# Mutating a minibinder against a ferric reductase NAD binding domain-containing protein

The target is a ferric reductase NAD binding domain-containing protein from the Candida/Lodderomyces clade.

Target sequence: MKFIVVPQTGLARAHFKELDHQIELNKQVYIDGPYGGTFRDVTKFDKIVLVASGSGVTATIPFLSYVAQLHQQKSPLADNLKCVNFIWVVRHQKDIKWIEDELTKCQEVLGNKLQLDIRVCNYLVEMKKLDDKIDTEKSIESDEAAGVKLPITYGKPDVRAILNSLTTSFAKRNIIVCSGSNSMQTQVSQTASEFQSLVFNNDLRNTNVEEIYLHTECFGW

Starting binder: HDDDDDDRRGRRRLYDLTIKITPLREGEGAIYLVDIYPNNAPESDPDLSVIPQMQRVAQSLVN

A model of the two together, with the target as the first chain:
């Protein structure tokens, strides 16, 4: 299981500022049973929609890495998996480097089952992008580093529109996992409630949909 | 069947973890990859429901 962790400011941060290599340690922990009323097993769903903003990606990456691992191992727990949508909204393009290698690995494992949608919202970058369209801009910087480029869309995303566009590809059982800003959580929650009403009334365009479940992750708050 | 619905009602399980911590960013803000391997869990049957608790373990290591 892989986690992206940002330490709080202070003594612990000072300790890890000096870390320049991988370390390995062993720890024993007690974990309480998995059956809380706020958690569903994502392997019970056919489609998994992971929606995060900023550092909220720390809540969505473990789900992606887990299902990618199950798929790679040909685990029976991956038999239901039809699609994973990974939607990540960041302010700055440099933040993508936090998890770029992990996303690339998951894409290689999952192939066309993983749909990445990375949105960069830096207003100054948007204005520069518009100006560069007047100049000879080259969007061919698609191959900058290791010969693999993640797809990036610039601009303030409309999370509601993104989720609505997924309604045509919903499967029988769908889970939406959300972690991010209060604004994102509100928009995702409202949109999911509308989808659930459409399913209940048989009004969703894809009539094969039986369930749309919303799970909200809140870490460190 | 497994005979033990107590596993579904908050049964506490002891995990032996191998944890690898890799620095991802140098400079003005530290970011770490924390990779957790449960040594006593079946490889073919990972329990996804423990992810929130494992996230708290990972966070505690760097705080």
């Amino acid at each position: 299981m892989k986690f992206i962790v940002v330490p709080q400011t202070g003594l612990a941060r000072a300790h890890f500022k000096e870390l320049d290599h991988q370390i390995e340690l062993n720890k024993q922990v007690y974990i309480d049973g998995p059956y809380g009323g706020t958690f569903r097993d994502v392997t019970k769903f056919d489609k998994i929609v992971l929606v995060a903003s900023g550092s909220g990606v720390t809540a969505t990456i473990p789900f992606l890495s887990y299902v990618a691992q199950l798929h790679q191992q040909k685990s029976p727990l991956a038999d239901n998996l039809k699609c994973v949508n990974f939607i990540w909204v960041v302010r700055h393009q440099k933040d993508i480097k936090w998890i770029e290698d992990e996303l690339t690995k998951c894409q290689e494992v999952l192939g066309n089952k993983l749909q990445l949608d990375i949105r960069v919202c830096n207003y100054l970058v948007e204005m520069k992008k518009l100006d560069d369209k007047i100049d000879t801009e080259k969007s061919i910087e698609s191959d900058e580093a290791a010969g693999v480029k993640l797809p990036i869309t610039y601009g303030k995303p409309d999370v509601r529109a993104i989720l609505n566009s997924l309604t045509t590809s919903f499967a029988k059982r769908n889970i939406i996992v959300c972690s991010g800003s209060n604004s994102m959580q509100t928009q995702v929650s409202q949109t999911a409630s509308e989808f659930q009403s459409l399913v209940f009334n048989n009004d969703l365009r894809n009539t094969n949909v039986e369930e749309i479940y919303l799970h909200t992750e809140c870490f460190g708050w | 069947h497994d005979d033990d619905d107590d596993d579904r009602r908050g049964r506490r399980r002891l995990y032996d973890l191998t944890i690898k911590i890799t620095p991802l960013r140098e400079g003005e803000g530290a970011i770490y990859l924390v990779d957790i391997y449960p040594n006593n869990a079946p490889e073919s049957d990972p329990d996804l429901s423990v992810i929130p608790q494992m996230q708290r373990v990972a966070q505690s290591l760097v705080n």

All structures and binding outcomes here are computed, not measured.

## D to H at position 3, P to L at 46, P to L at 52

The binder's D3 has no steady contact, P46 meets target Y66, and P52 meets target F39. What happens to binding with these mutations?

Prediction: It improves, making this candidate the running best. L46 meets target M1, while L52 reaches target F39, P62 and F63. Leucine plausibly fills this hydrophobic patch and suits the helix better than proline, though no mutation is tested alone.

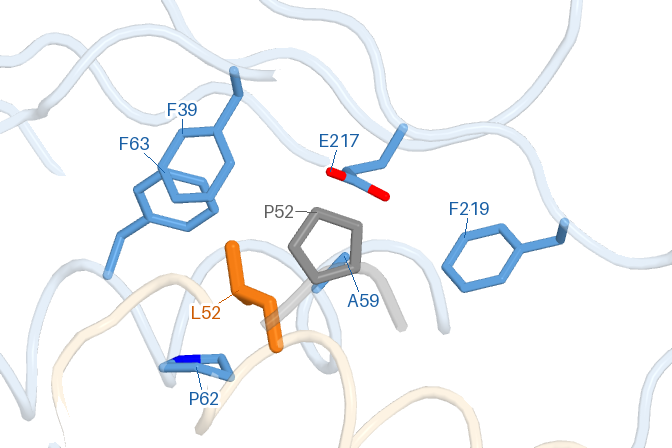
P to L at position 52 near target F39, P62 and F63, with the old side chain gray, the new orange and target residues blue. Here and below, any dashes link polar atoms that lie close in one sampled model; the description keeps to bonds found in a majority of the models.

## T to R at position 22, L to F at 61

Binder T22 hydrogen-bonds to target Q22, and L61 grazes target F16. How does this candidate fare against the running best?

Prediction: It fares worse. R22 loses the hydrogen bond, and F61 meets target L25 and K27. Nearby strand contacts disappear, suggesting crowding.

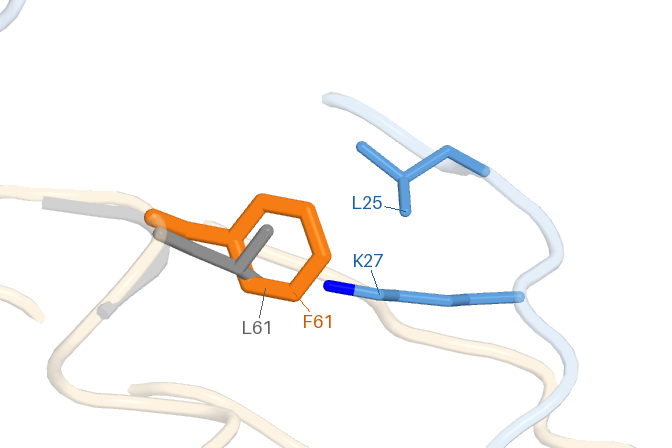
L to F at position 61, beside target L25 and K27.

## R to G at position 11, D to R at 16, D to E at 35, V to T at 50

Binder R11 bonds backbone to backbone with target G33. D16 skims target K27 and Q28, D35 meets target K2, and V50 meets target I31 and G33. Better, worse or tie?

Prediction: Tie, so the running best stays. G11 keeps the backbone bond, which needs no side chain. R16, E35 and T50 touch target Q28, K2 and I31 respectively, changing little.

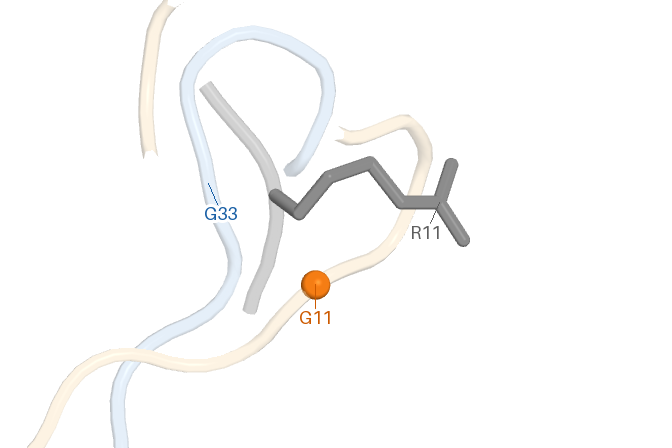
R to G at position 11, beside target G33.

## R to A at position 25, I to E at 31, S to V at 49, L to V at 61

Binder R25 forms a salt bridge with target D95, near target K94. I31, S49 and L61 touch target W98, F39 and, faintly, F16. How is the bound state affected?

Prediction: It is greatly destabilised, with no reliable binding arrangement. Removing the salt bridge and placing a charge against tryptophan are possible causes.

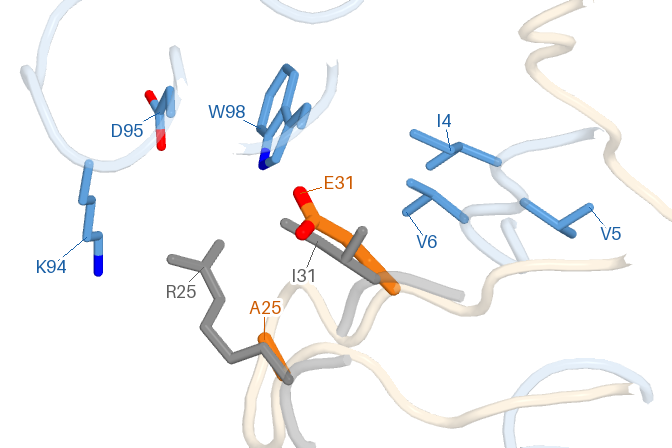
I to E at position 31 and R to A at 25, near target K94, D95 and W98.

## D to H at position 2, S to E at 44, M to F at 54, Q to R at 55

Binder D2 and S44 lack steady contacts. M54 rests against target M1, F3 and I31; Q55 touches target F3 and bonds to target T58's backbone. What happens to binding?

Prediction: It improves, and these mutations carry forward. F54 keeps the same partners, perhaps filling their hydrophobic pocket more snugly. R55 lies along target F3, T58 and A59. H2 and E44 stay off the interface.

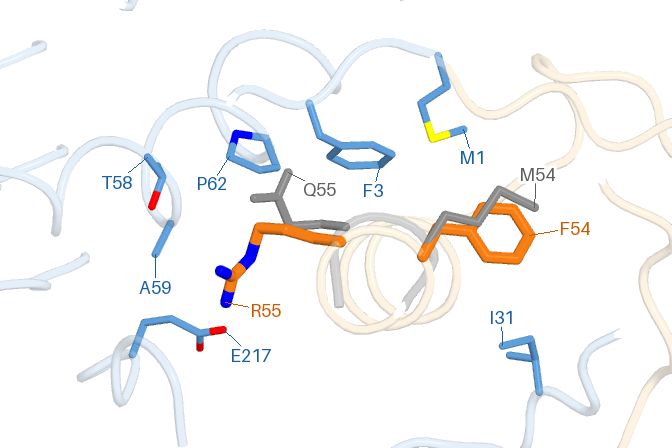
Q to R at position 55 and M to F at 54, among target M1, F3, I31, T58 and A59.

## I to A at position 21, E to Y at 43, R to P at 56

Binder I21 contacts target F16 and I23, E43 bonds to target M1's backbone, and R56 touches target W221. How does this candidate compare?

Prediction: It fares far worse, finding no dependable placement. Alanine may leave a cavity, and proline may break the helix.

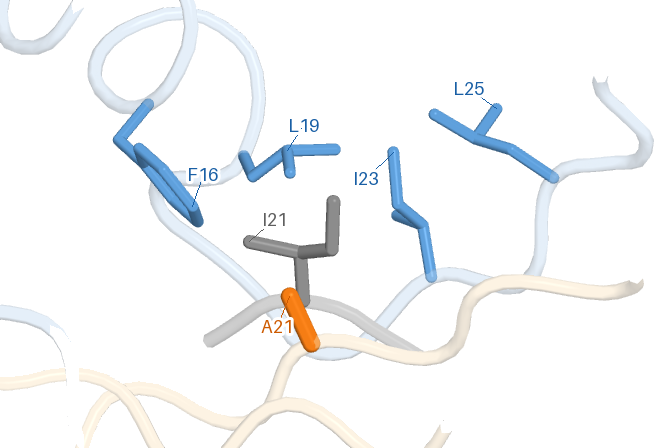
I to A at position 21, near target F16 and I23.

## L to Q at position 14, L to R at 33, R to Y at 56

Binder L14 lies against target Q28 and Y30, L33 against target K2, and R56 against target W221. Better, worse or tie?

Prediction: Much worse, with the complex left uncertain. Glutamine may cover the tyrosine poorly, and arginine may repel the lysine.

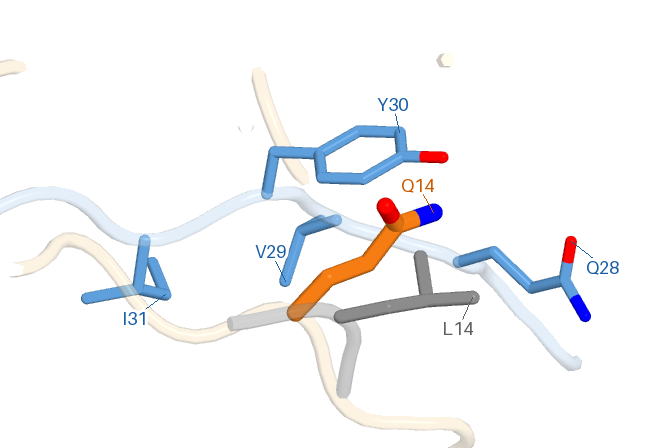
L to Q at position 14, overlaid on the earlier pose near target Q28 and Y30.

## E to P at position 26, D to E at 35

Binder E26 brushes target D20; D35 touches target K2 and bonds to target M1's backbone. What is the impact on the bound state?

Prediction: It is stabilised, giving a new running best. P26 settles against target D20, and E35 hydrogen-bonds to target Q22. Binder G27 and G29 gain backbone bonds to target L19 and K17. Proline may shape the loop while removing charge repulsion, though its share is not isolated.

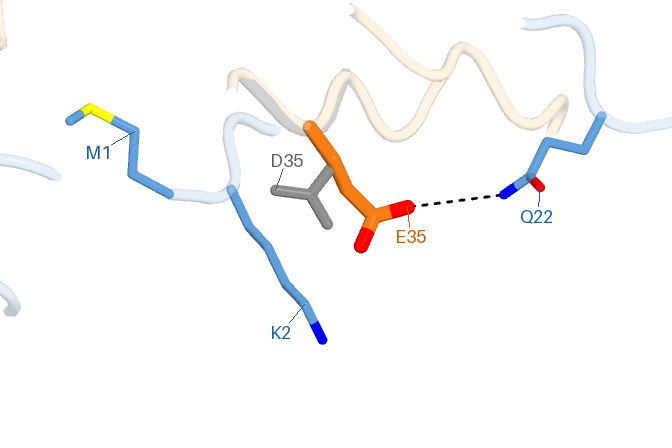
D to E at position 35, near target M1, K2 and Q22.

## R to A at position 11, L to A at 14, E to D at 43, R to Q at 55

Binder R11 bonds to target G33, L14 touches target Q28 and Y30, and E43 holds target M1. R55 contacts target F3, A59 and F219, bonding to F219's backbone. What happens to binding?

Prediction: It weakens. A11 and A14 keep their partners, but D43 loses target M1. Q55 bonds to target T58's backbone instead and loses A59. Shorter side chains probably cost reach.

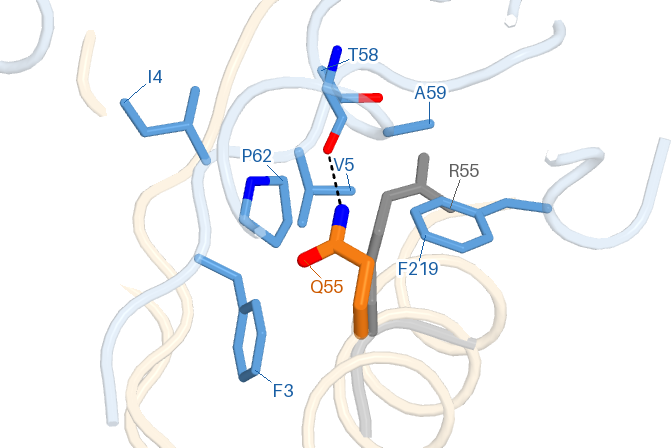
R to Q at position 55, near target F3, T58, A59 and F219.

## I to L at position 36, L to F at 48, Q to A at 59

Binder I36 touches target M1 and F3, and L48 nestles among target F39, V42, F63 and Y66. Q59 meets target V5 and bonds to target V6's backbone. How does this candidate fare?

Prediction: Far worse, with no trustworthy fit. Phenylalanine may overfill the pocket, and alanine cannot supply glutamine's hydrogen bond.

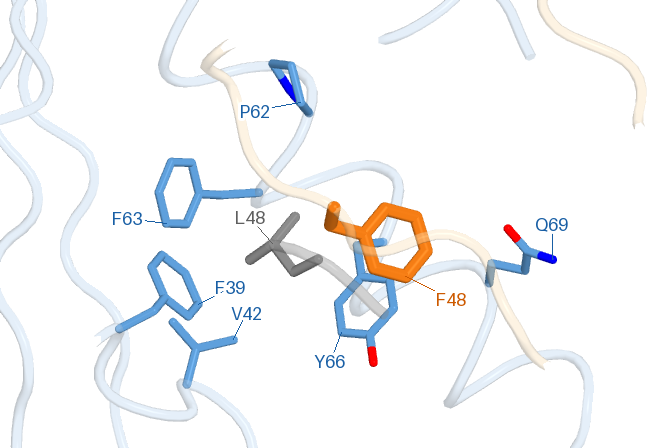
L to F at position 48, overlaid on the earlier pose among target F39, V42, F63 and Y66.

## R to T at position 8, L to N at 17, K to S at 20, T to H at 22

Binder R8 has no steady partner. L17 contacts target K27 and V29, K20 touches target Q22 and E24, and T22 bonds to that Q22. Better, worse or tie?

Prediction: Much worse, with no convincing complex. Asparagine and serine offer less packing surface and may loosen the strand pairing.

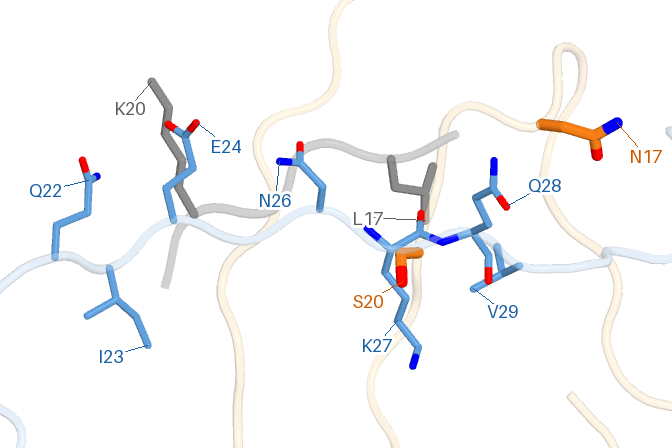
K to S at position 20 and L to N at 17, overlaid on the earlier pose near target Q22, E24 and V29.

## L to Q at position 52, R to N at 55

Binder L52 covers target F39, P62 and F63, while R55 spans target F3, A59 and F219. How does the bound state respond?

Prediction: It is destabilised. Q52 and N55 hydrogen-bond to target A59 and T58, but Q52 loses both phenylalanines and the binder's loop bonds at 27 and 29 vanish. The polar gains apparently cannot compensate.

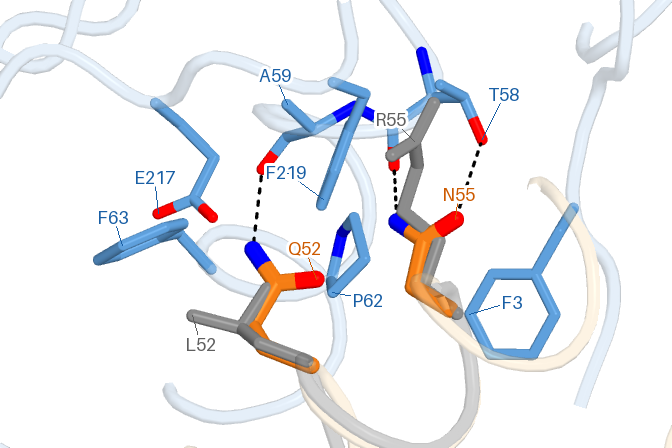
R to N at position 55 and L to Q at 52, near target T58, A59, P62 and F63.

## G to M at position 29, L to I at 33, Q to N at 53, L to I at 61

Binder G29 and Q53 bond to the backbones of target K17 and D32. L33 touches target K2, and L61 skims target F16 and K27. What happens to binding?

Prediction: It weakens. M29 and N53 lose those bonds, while the isoleucines change little. The loop may need glycine's flexibility, and asparagine may be too short.

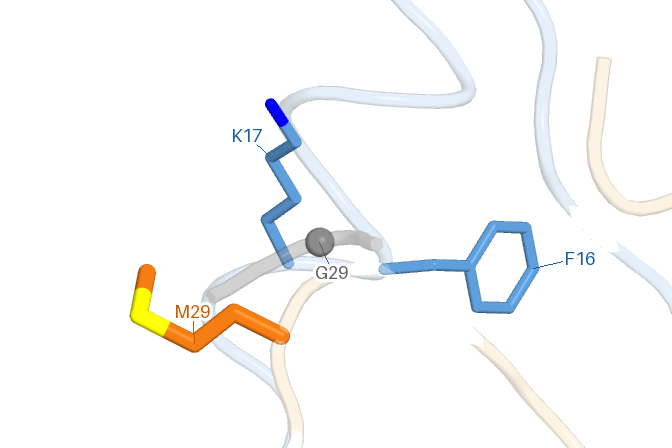
G to M at position 29, beside target F16 and K17.

## R to H at position 11, R to L at 12, Q to V at 59

Binder R11 bonds to target G33, R12 lies on target Y30, and Q59 engages target V5 and V6. How does this candidate compare with the running best?

Prediction: It fares far worse. All three new residues only graze the target. Losing hydrogen bonds at both ends of the interface may explain the drop.

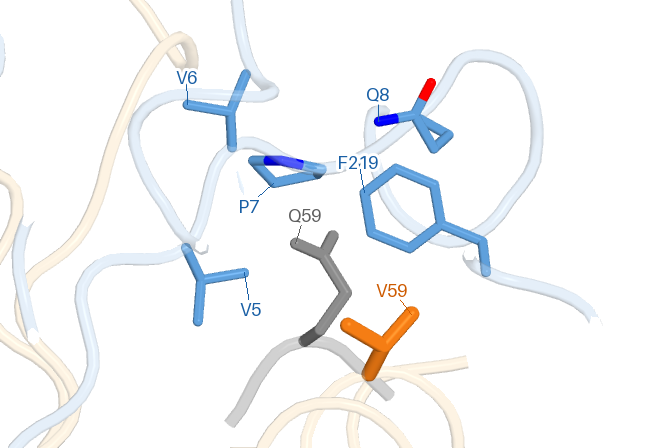
Q to V at position 59, near target V5 and V6.

## G to Y at position 29, I to R at 31, Q to N at 53

Binder G29 and Q53 bond to target K17 and D32, while I31 contacts target I4, V6 and W98. Better, worse or tie?

Prediction: Much worse. Y29 touches target K17, E18 and L19, and R31 trades target I4 for a salt bridge with target D95. Yet binder positions 27, 29 and 53 lose hydrogen bonds, suggesting that bulk displaces the loop.

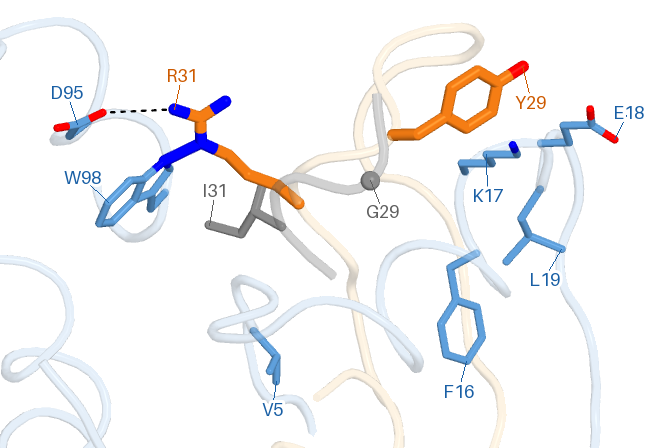
I to R at position 31 and G to Y at 29, near target K17, L19, D95 and W98.

## R to G at position 11, V to T at 50

Binder R11 pairs with target G33, and V50 touches target I31. What is the effect on the bound state?

Prediction: It is essentially unaltered, and the running best stands. Both contacts survive, probably because one uses only backbone and threonine resembles valine in shape.

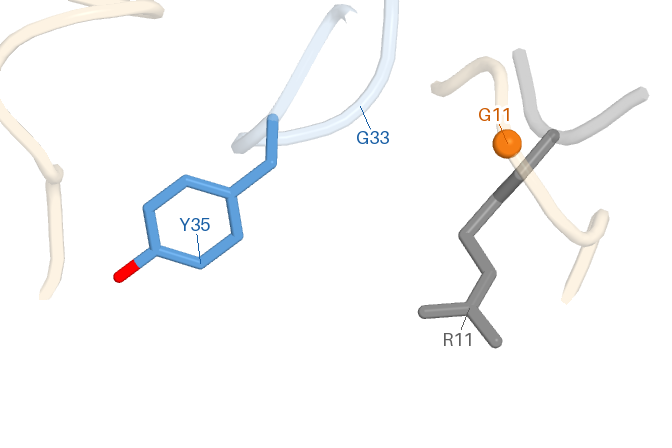
R to G at position 11, near target G33 and Y35.

## R to K at position 8, I to M at 21, L to M at 33

Binder R8 lacks steady contacts, I21 meets target F16 and I23, and L33 meets target K2. What happens to binding?

Prediction: It weakens sharply, leaving no credible arrangement. Flexible methionine may fit less well than branched side chains, but the contacts do not settle this.

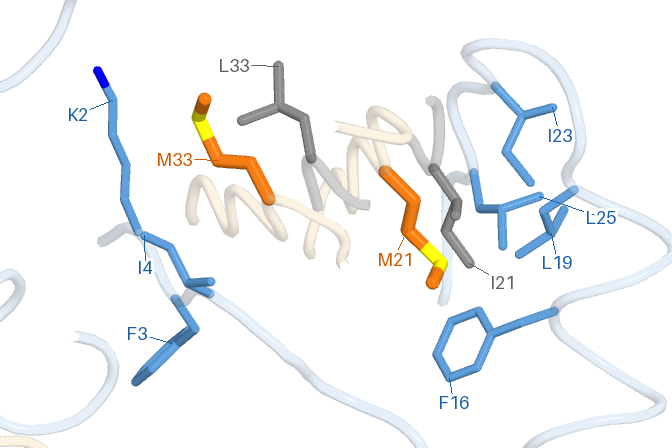
I to M at position 21 and L to M at 33, near target K2, F16 and I23.

## I to V at position 19, I to V at 21

Binder I19 contacts target L25 and K27, and I21 contacts target F16 and I23. How does this candidate fare?

Prediction: Far worse, with no reliable placement. Each valine removes just one carbon, suggesting that at least one site needs a close fit.

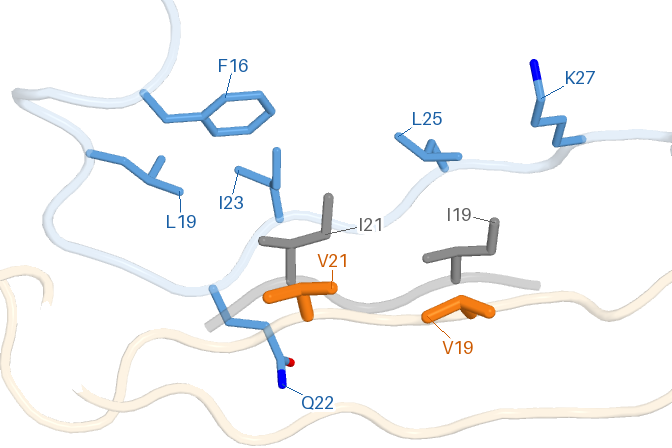
I to V at positions 21 and 19, overlaid on the earlier pose near target F16, I23 and L25.

## What does this target want from a binder?

The best design combines the first, fifth and eighth candidates and is predicted to bind far better than the start.

Final binder: HHHDDDDRRGRRRLYDLTIKITPLRPGEGAIYLVEIYPNNAPEEDLDLSVILQFRRVAQSLVN

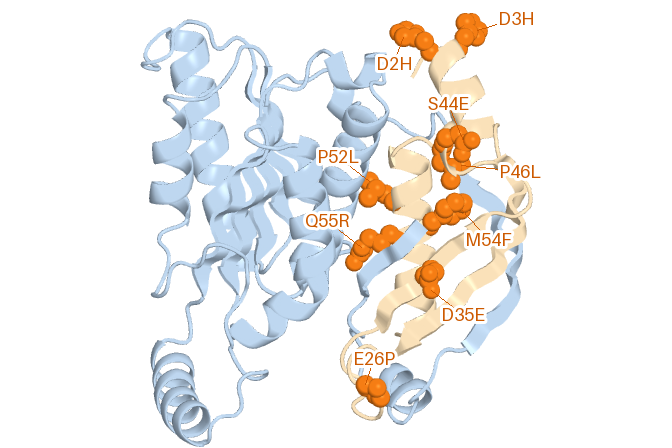
The final complex, with the target pale blue, the binder pale orange and changed side chains as orange spheres.

The predictions favor binder strands that pair with the target's backbone, supported by hydrophobic L17, I19 and I21. They favor binder P26, G27 and G29 in the loop, with I31 against target W98.

On the binder's helix, they favor L48 and L52 in the patch around target F39 and F63, F54 against target M1, F3 and I31, and long polar side chains at 53, 55 and 59 that reach target backbone. Binder positions 11 and 50 tolerate glycine and threonine.

Most mutations come in groups, so individual roles remain inferred. Still, the predictions argue against replacing binder I21, adding bulk at 29, making hydrophobic contacts polar or shortening side chains that form hydrogen bonds.